Side-chain swaps in a nanobody designed against a TusA-related sulfurtransferase

The starting design is a 124-residue nanobody modelled against a TusA-related sulfurtransferase from Rhodospirillales. Its three binding loops, CDR1 to CDR3, lie across a helix and the neighbouring strands of the target. All structures and outcomes here come from computation, not experiment. Numbering is sequential along each chain, not by antibody convention.

Target: MNHDKPDQSQADYFLDITSDVCPMTYVRTRLLLEQMIPGQIAEIRLMGAEPLANVPIAVHDAGHEVLDLAPEPDSGADGPHRLTVRRGNSA

Starting design: QVQLQESGGGLVQAGGSLRLSCAASEHISSIRILGWFRQAPGKEREFVAAIWVSIDTAYYADSVKGRFTISRDNAKRTQYLQMSSLKPEDTAVYYCAALVRRGFLSRPEDADYWGQGTQVTVSS

In CDR1, Arg32 forms a salt bridge with target Asp68. In CDR2, Trp52 and Ile55 rest mainly on the target's strands, while Thr57 and Tyr59 meet its helix. In CDR3, Arg102 lies against target Asp68, Gly103 pairs with the backbone of target Leu67, and Phe104 and Ser106 both reach target His60. Each trial alters the reference, meaning the best design so far, and is compared with it.

The first trial swaps Trp52 to Val, replacing a ring that rests on target Val66 and Leu69. This binder is predicted to underperform the reference, and the swap is dropped. No reliable binding pose emerges, probably because valine is too short to cover that hydrophobic patch.

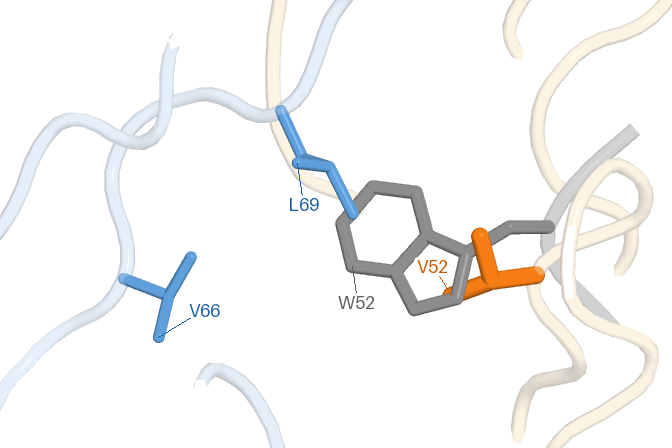
Trp52 to Val beside target Val66 and Leu69, with the old side chain gray, the new one orange and target residues blue. Here and below, any dashes link polar atoms that lie close in one sampled model; some don't hold up in repeat predictions, and the text doesn't count them.

Next come Thr57 to Ile and Pro108 to Ser. The threonine touches target Ala53, while the CDR3 proline makes no lasting contact. The variant performs better in the model and becomes the reference. Ile57 reaches target Leu52 as well as Ala53, and Ser108 stays clear. Binder Ile55 gains target Pro71, though Trp52 loses Val66. A hydrocarbon replacing a hydroxyl plausibly suits this nonpolar spot, but the two swaps cannot be separated.

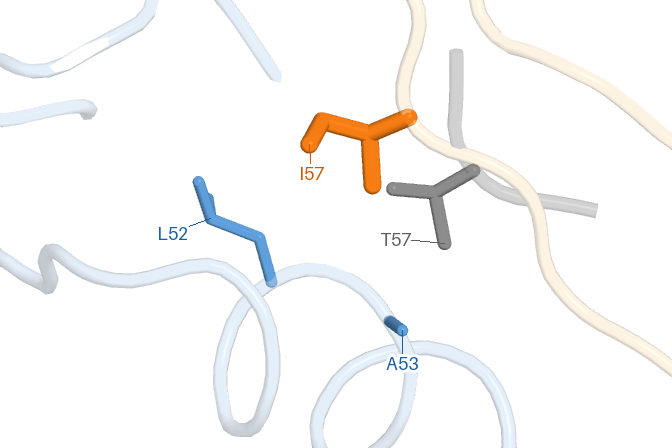
Thr57 to Ile beside target Leu52 and Ala53.

Ser106, which hydrogen-bonds to target His60, is swapped to His. Affinity is expected to hold steady, so serine stays. The histidine keeps the bond and adds packing against His60, perhaps offset by binder Ile55 and Phe104 losing target Pro71 and Pro56, respectively.

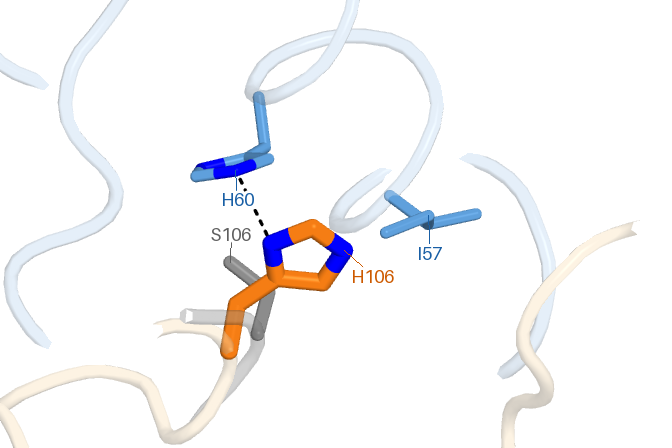
Ser106 to His beside target Ile57 and His60.

Binder Ile57, lying against target Leu52 and Ala53, is swapped to Leu. The predicted association is less favorable, and the swap is discarded. Leucine trades target Leu52 for Pro56 and Ile57, and binder Tyr59 loses its contact with that isoleucine. Since the side chains are isomers, shape probably matters here.

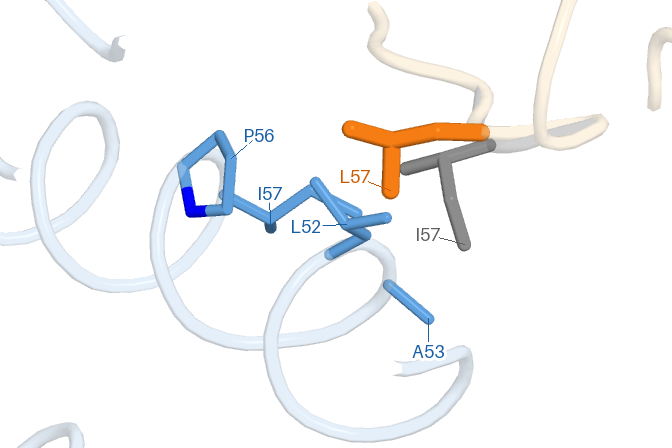
Ile57 to Leu near target Leu52, Ala53, Pro56 and Ile57, with the old binder laid onto the new pose.

The same isoleucine is then swapped to Val. Per the model, this probably leaves affinity unchanged, and the reference stands. Valine keeps both target Leu52 and Ala53, although binder Tyr59 again loses target Ile57. Like isoleucine, valine is nonpolar and branches at its first side-chain carbon, which may be what the site prefers.

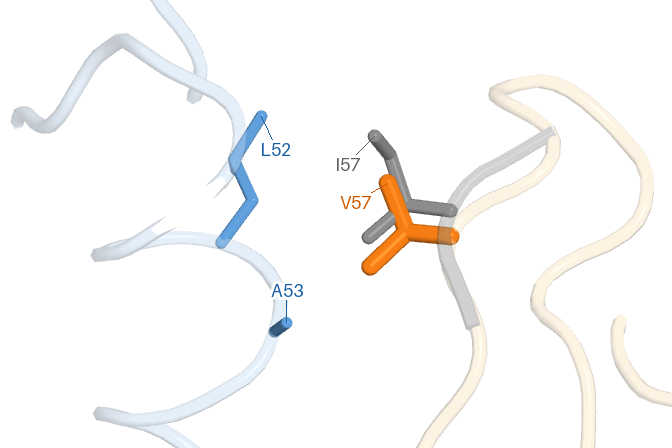
Ile57 to Val beside target Leu52 and Ala53.

Another trial combines Ile55 to Phe, Ile57 to Lys and Phe104 to Gly. On the target, the first touches Leu69, Pro71 and His81, the second Leu52 and Ala53, and the third Pro56, Ile57, His60 and Val66. This binder is predicted to fall far short of the reference and is set aside. It has no dependable pose. Added bulk, a charge among nonpolar groups and the loss of a well-packed ring could each contribute.

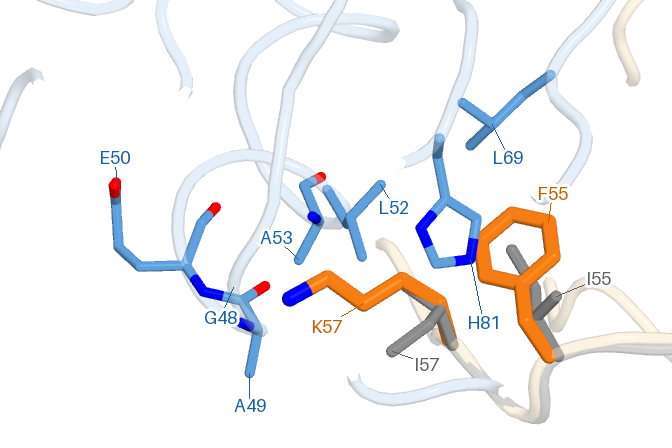
Ile55 to Phe and Ile57 to Lys near target Leu52, Ala53, Leu69 and His81, with the variant laid onto the earlier pose.

Ile55 to Val is paired with Ile57 to Phe, altering the same two CDR2 contacts. The variant performs worse in the model and is not kept. Val55 retains target Pro71 and His81 but loses Leu69, while Phe57 exchanges target Ala53 for Ala49. The ring may fit the helix poorly, though neither swap is isolated.

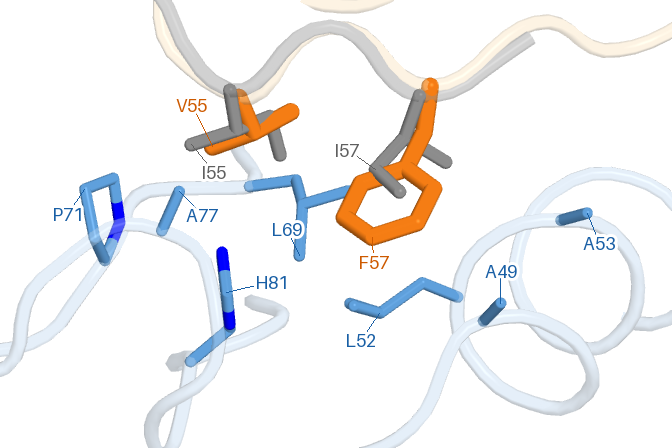
Ile55 to Val and Ile57 to Phe near target Ala49, Leu52, Pro71 and His81.

Tyr59 to Phe, Gly103 to Glu and Arg107 to Asp follow together. The tyrosine lies on target Ala53 and Ile57, the glycine bonds to the Leu67 backbone, and the arginine grazes His60. Affinity is expected to fall sharply, so all three are dropped. The model settles on no convincing pose. Glutamate might disturb the backbone pairing, and new negative charges may be unwelcome on a face bearing target Asp68.

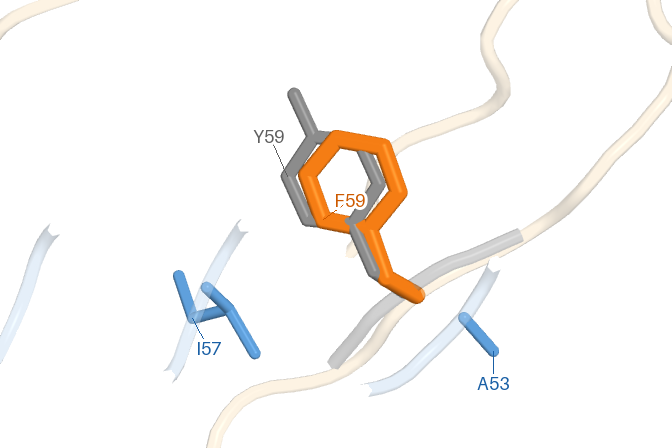
Tyr59 to Phe near target Ala53 and Ile57, with the variant laid onto the earlier pose.

Ile55, in contact with target Leu69, Pro71 and His81, is swapped to Ser. The predicted association is more favorable, making this the new reference. Serine only brushes Pro71 and His81, so added contact cannot explain the gain. The isoleucine may have been crowding the loop against the target.

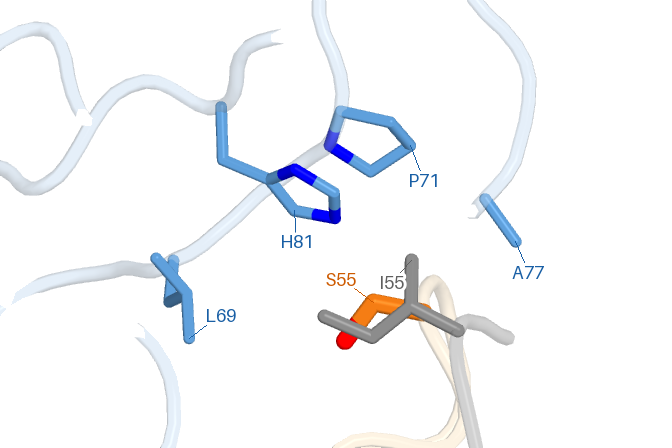
Ile55 to Ser near target Leu69, Pro71, Ala77 and His81.

Glu109, a CDR3 residue without a stable target contact, is swapped to Ser. Modelled affinity is about the same, and glutamate stays. Binder Arg102 picks up target Leu67, but the serine remains away from the interface, which probably explains the indifference.

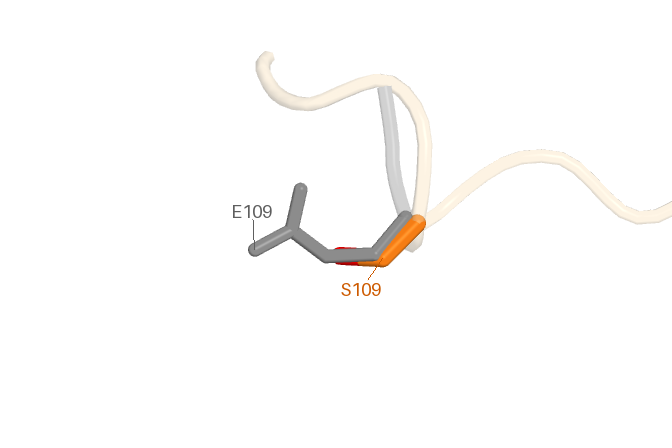
Glu109 to Ser, with no target residue near enough to draw.

The next trial joins Ile33 to Met in CDR1, Asp56 to Gly in CDR2 and Ser106 to Leu. Only the serine has a steady contact, its hydrogen bond to target His60. This binder is predicted to outbind the reference and replaces it. Leu106 gives up the bond and nestles against target Ile57 and His60, while Met33 and Gly56 stay clear. Binder Tyr59 gains contact with target Ala53 and a hydrogen bond to the Leu52 backbone, and binder Arg102 reaches target Leu67. Leucine's fit may help, but the other swaps could also reshape the loops.

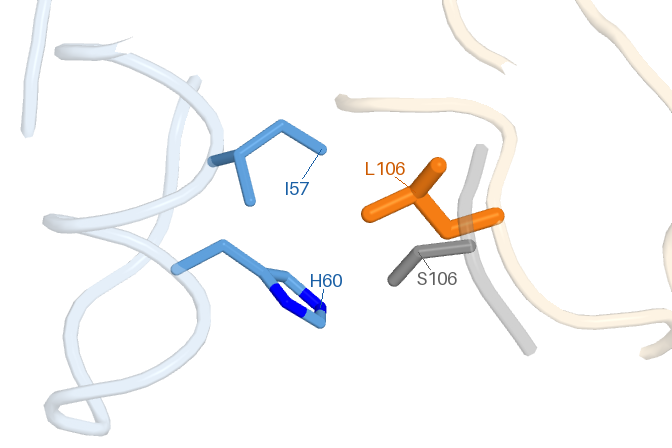
Ser106 to Leu beside target Ile57 and His60.

Binder Ile57, now between target Leu52 and Leu69, is swapped to Tyr. The variant performs far worse in the model, so isoleucine remains. Tyrosine keeps Leu52 and hydrogen-bonds to the backbone of target Ala77, but loses Leu69. The new bond apparently cannot make up for an ill-fitting ring.

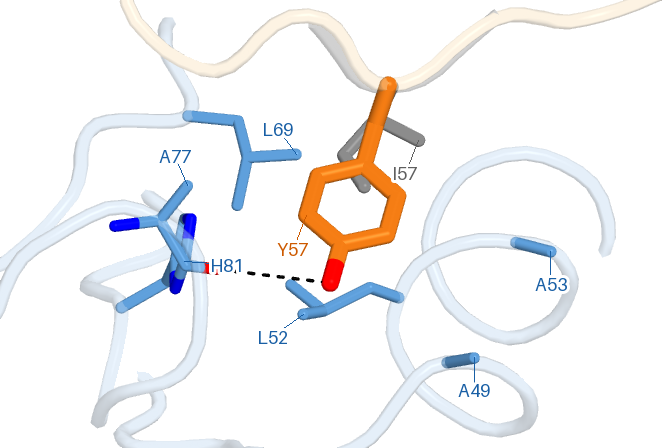
Ile57 to Tyr near target Leu52, Leu69 and Ala77.

Ser55, which skims target Leu69, Pro71 and His81, is swapped to Gly. Affinity is expected to rise, and the variant becomes the reference. Glycine makes only faint contact with target Pro71, Ala77 and His81. Having no side chain may relieve crowding further or let the loop turn more easily.

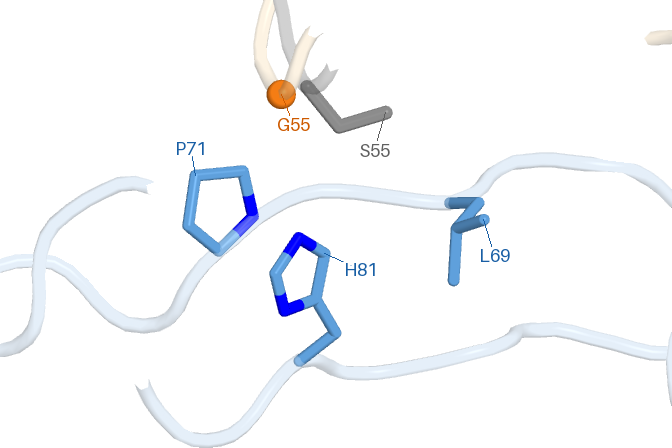
Ser55 to Gly near target Leu69, Pro71 and His81.

Arg32 to His, Gly103 to Glu and Phe104 to Tyr are tried together. These positions supply the salt bridge to target Asp68, the backbone bond to Leu67, and packing on Pro56, Ile57, His60 and Val66. The predicted association is strongly disfavored, and the reference stands. No trustworthy pose is found. Histidine is shorter than arginine and mostly neutral, while the other swaps add polar groups at close contacts, so any could be responsible.

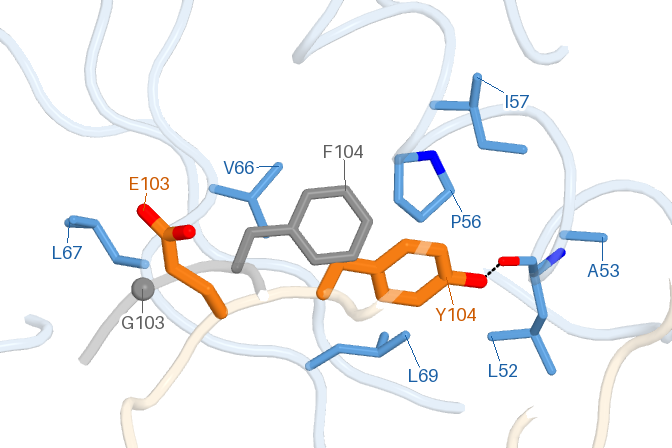
Phe104 to Tyr and Gly103 to Glu near target Pro56, Ile57, Val66 and Leu67.

Leu106, resting on target Ile57 and His60, is swapped to Met. Per the model, this probably lowers affinity greatly, so leucine is retained. Methionine touches the same residues, and the contacts do not explain the drop.

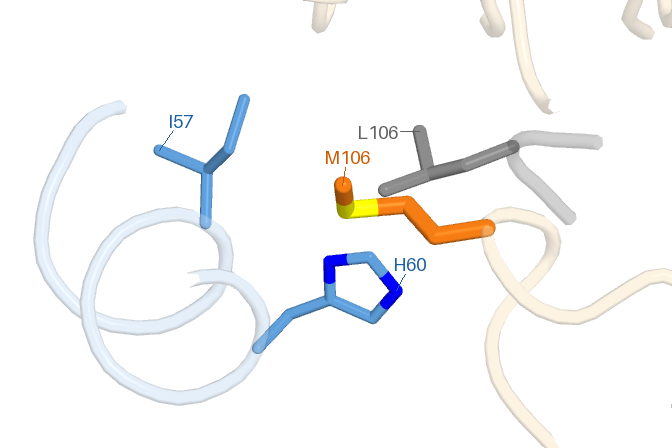
Leu106 to Met beside target Ile57 and His60.

Ile57 to Met is combined with Tyr59 to Gln. The isoleucine meets target Leu52 and Leu69, and the tyrosine bonds to the Leu52 backbone while covering target Ala53, Pro56 and Ile57. This binder is predicted to underperform the reference and is discarded. Met57 keeps both leucines and binder Trp52 regains target Val66, but Gln59 touches only target Ile57. Losing the tyrosine's ring and bond is a plausible cause, though methionine may contribute.

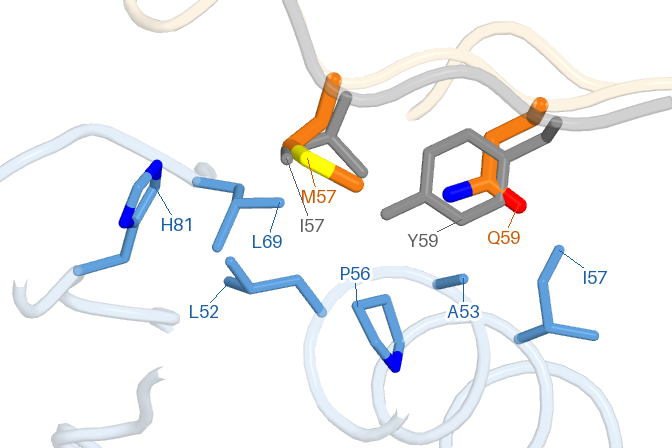
Tyr59 to Gln and Ile57 to Met near target Leu52, Ala53, Pro56, Ile57 and Leu69.

Gly55, in faint contact with target Pro71, Ala77 and His81, is swapped to Leu. The variant performs far worse in the model, and glycine stays. Leucine presses on Ala77 and the pose shifts. Despite some new contacts, binder Trp52, Ile57 and Tyr59 lose target Asp68, Leu69 and Pro56, respectively, and binder Asp62 approaches the like-charged target Asp61. Bulk here seems to push the nanobody out of place.

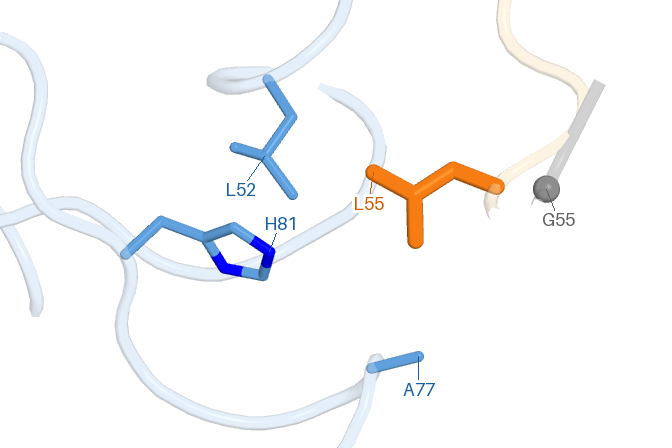
Gly55 to Leu near target Leu52, Ala77 and His81, with the old binder laid onto the new pose.

The best design is therefore the reference established by Ser55 to Gly. Relative to the start, it carries Ile33 to Met, Ile55 to Gly, Asp56 to Gly, Thr57 to Ile, Ser106 to Leu and Pro108 to Ser. Its interface is confidently modelled, and it is predicted to bind far better.

Final design: QVQLQESGGGLVQAGGSLRLSCAASEHISSIRMLGWFRQAPGKEREFVAAIWVSGGIAYYADSVKGRFTISRDNAKRTQYLQMSSLKPEDTAVYYCAALVRRGFLLRSEDADYWGQGTQVTVSS

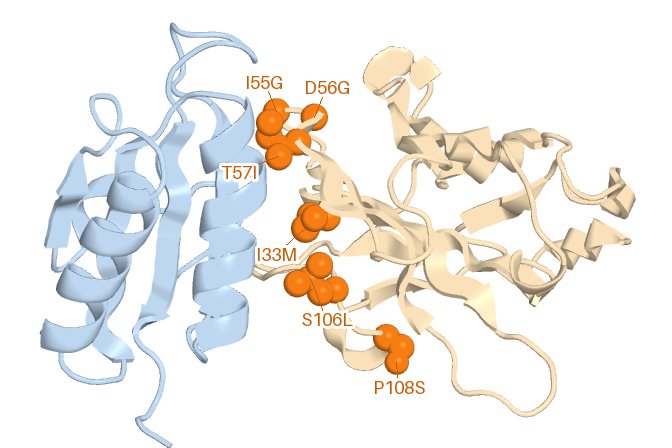
The final complex, with the target pale blue, the binder pale orange and side chains that differ from the start as orange spheres.

Against this target, the predictions favor well-shaped nonpolar packing with a few polar anchors. On the target's strands, they favor a large ring at binder position 52 over Asp68 and Leu69. Arg32 bridges to target Asp68, while Arg102 and the Gly103 backbone engage Leu67, although none of these three is tested alone. Along the helix, position 57 suits isoleucine or valine against target Leu52. The favored design also uses Tyr59 for both ring and hydrogen bond, Phe104 between helix and strand, and Leu106 on target Ile57 and His60. Position 55 does best with glycine, followed by serine.

The predictions disfavor bulk at binder position 55, valine at 52, leucine or tyrosine at 57, and methionine at 106. Lysine or phenylalanine at 57 and glutamate at 103 are also suspect, but appear only alongside other swaps.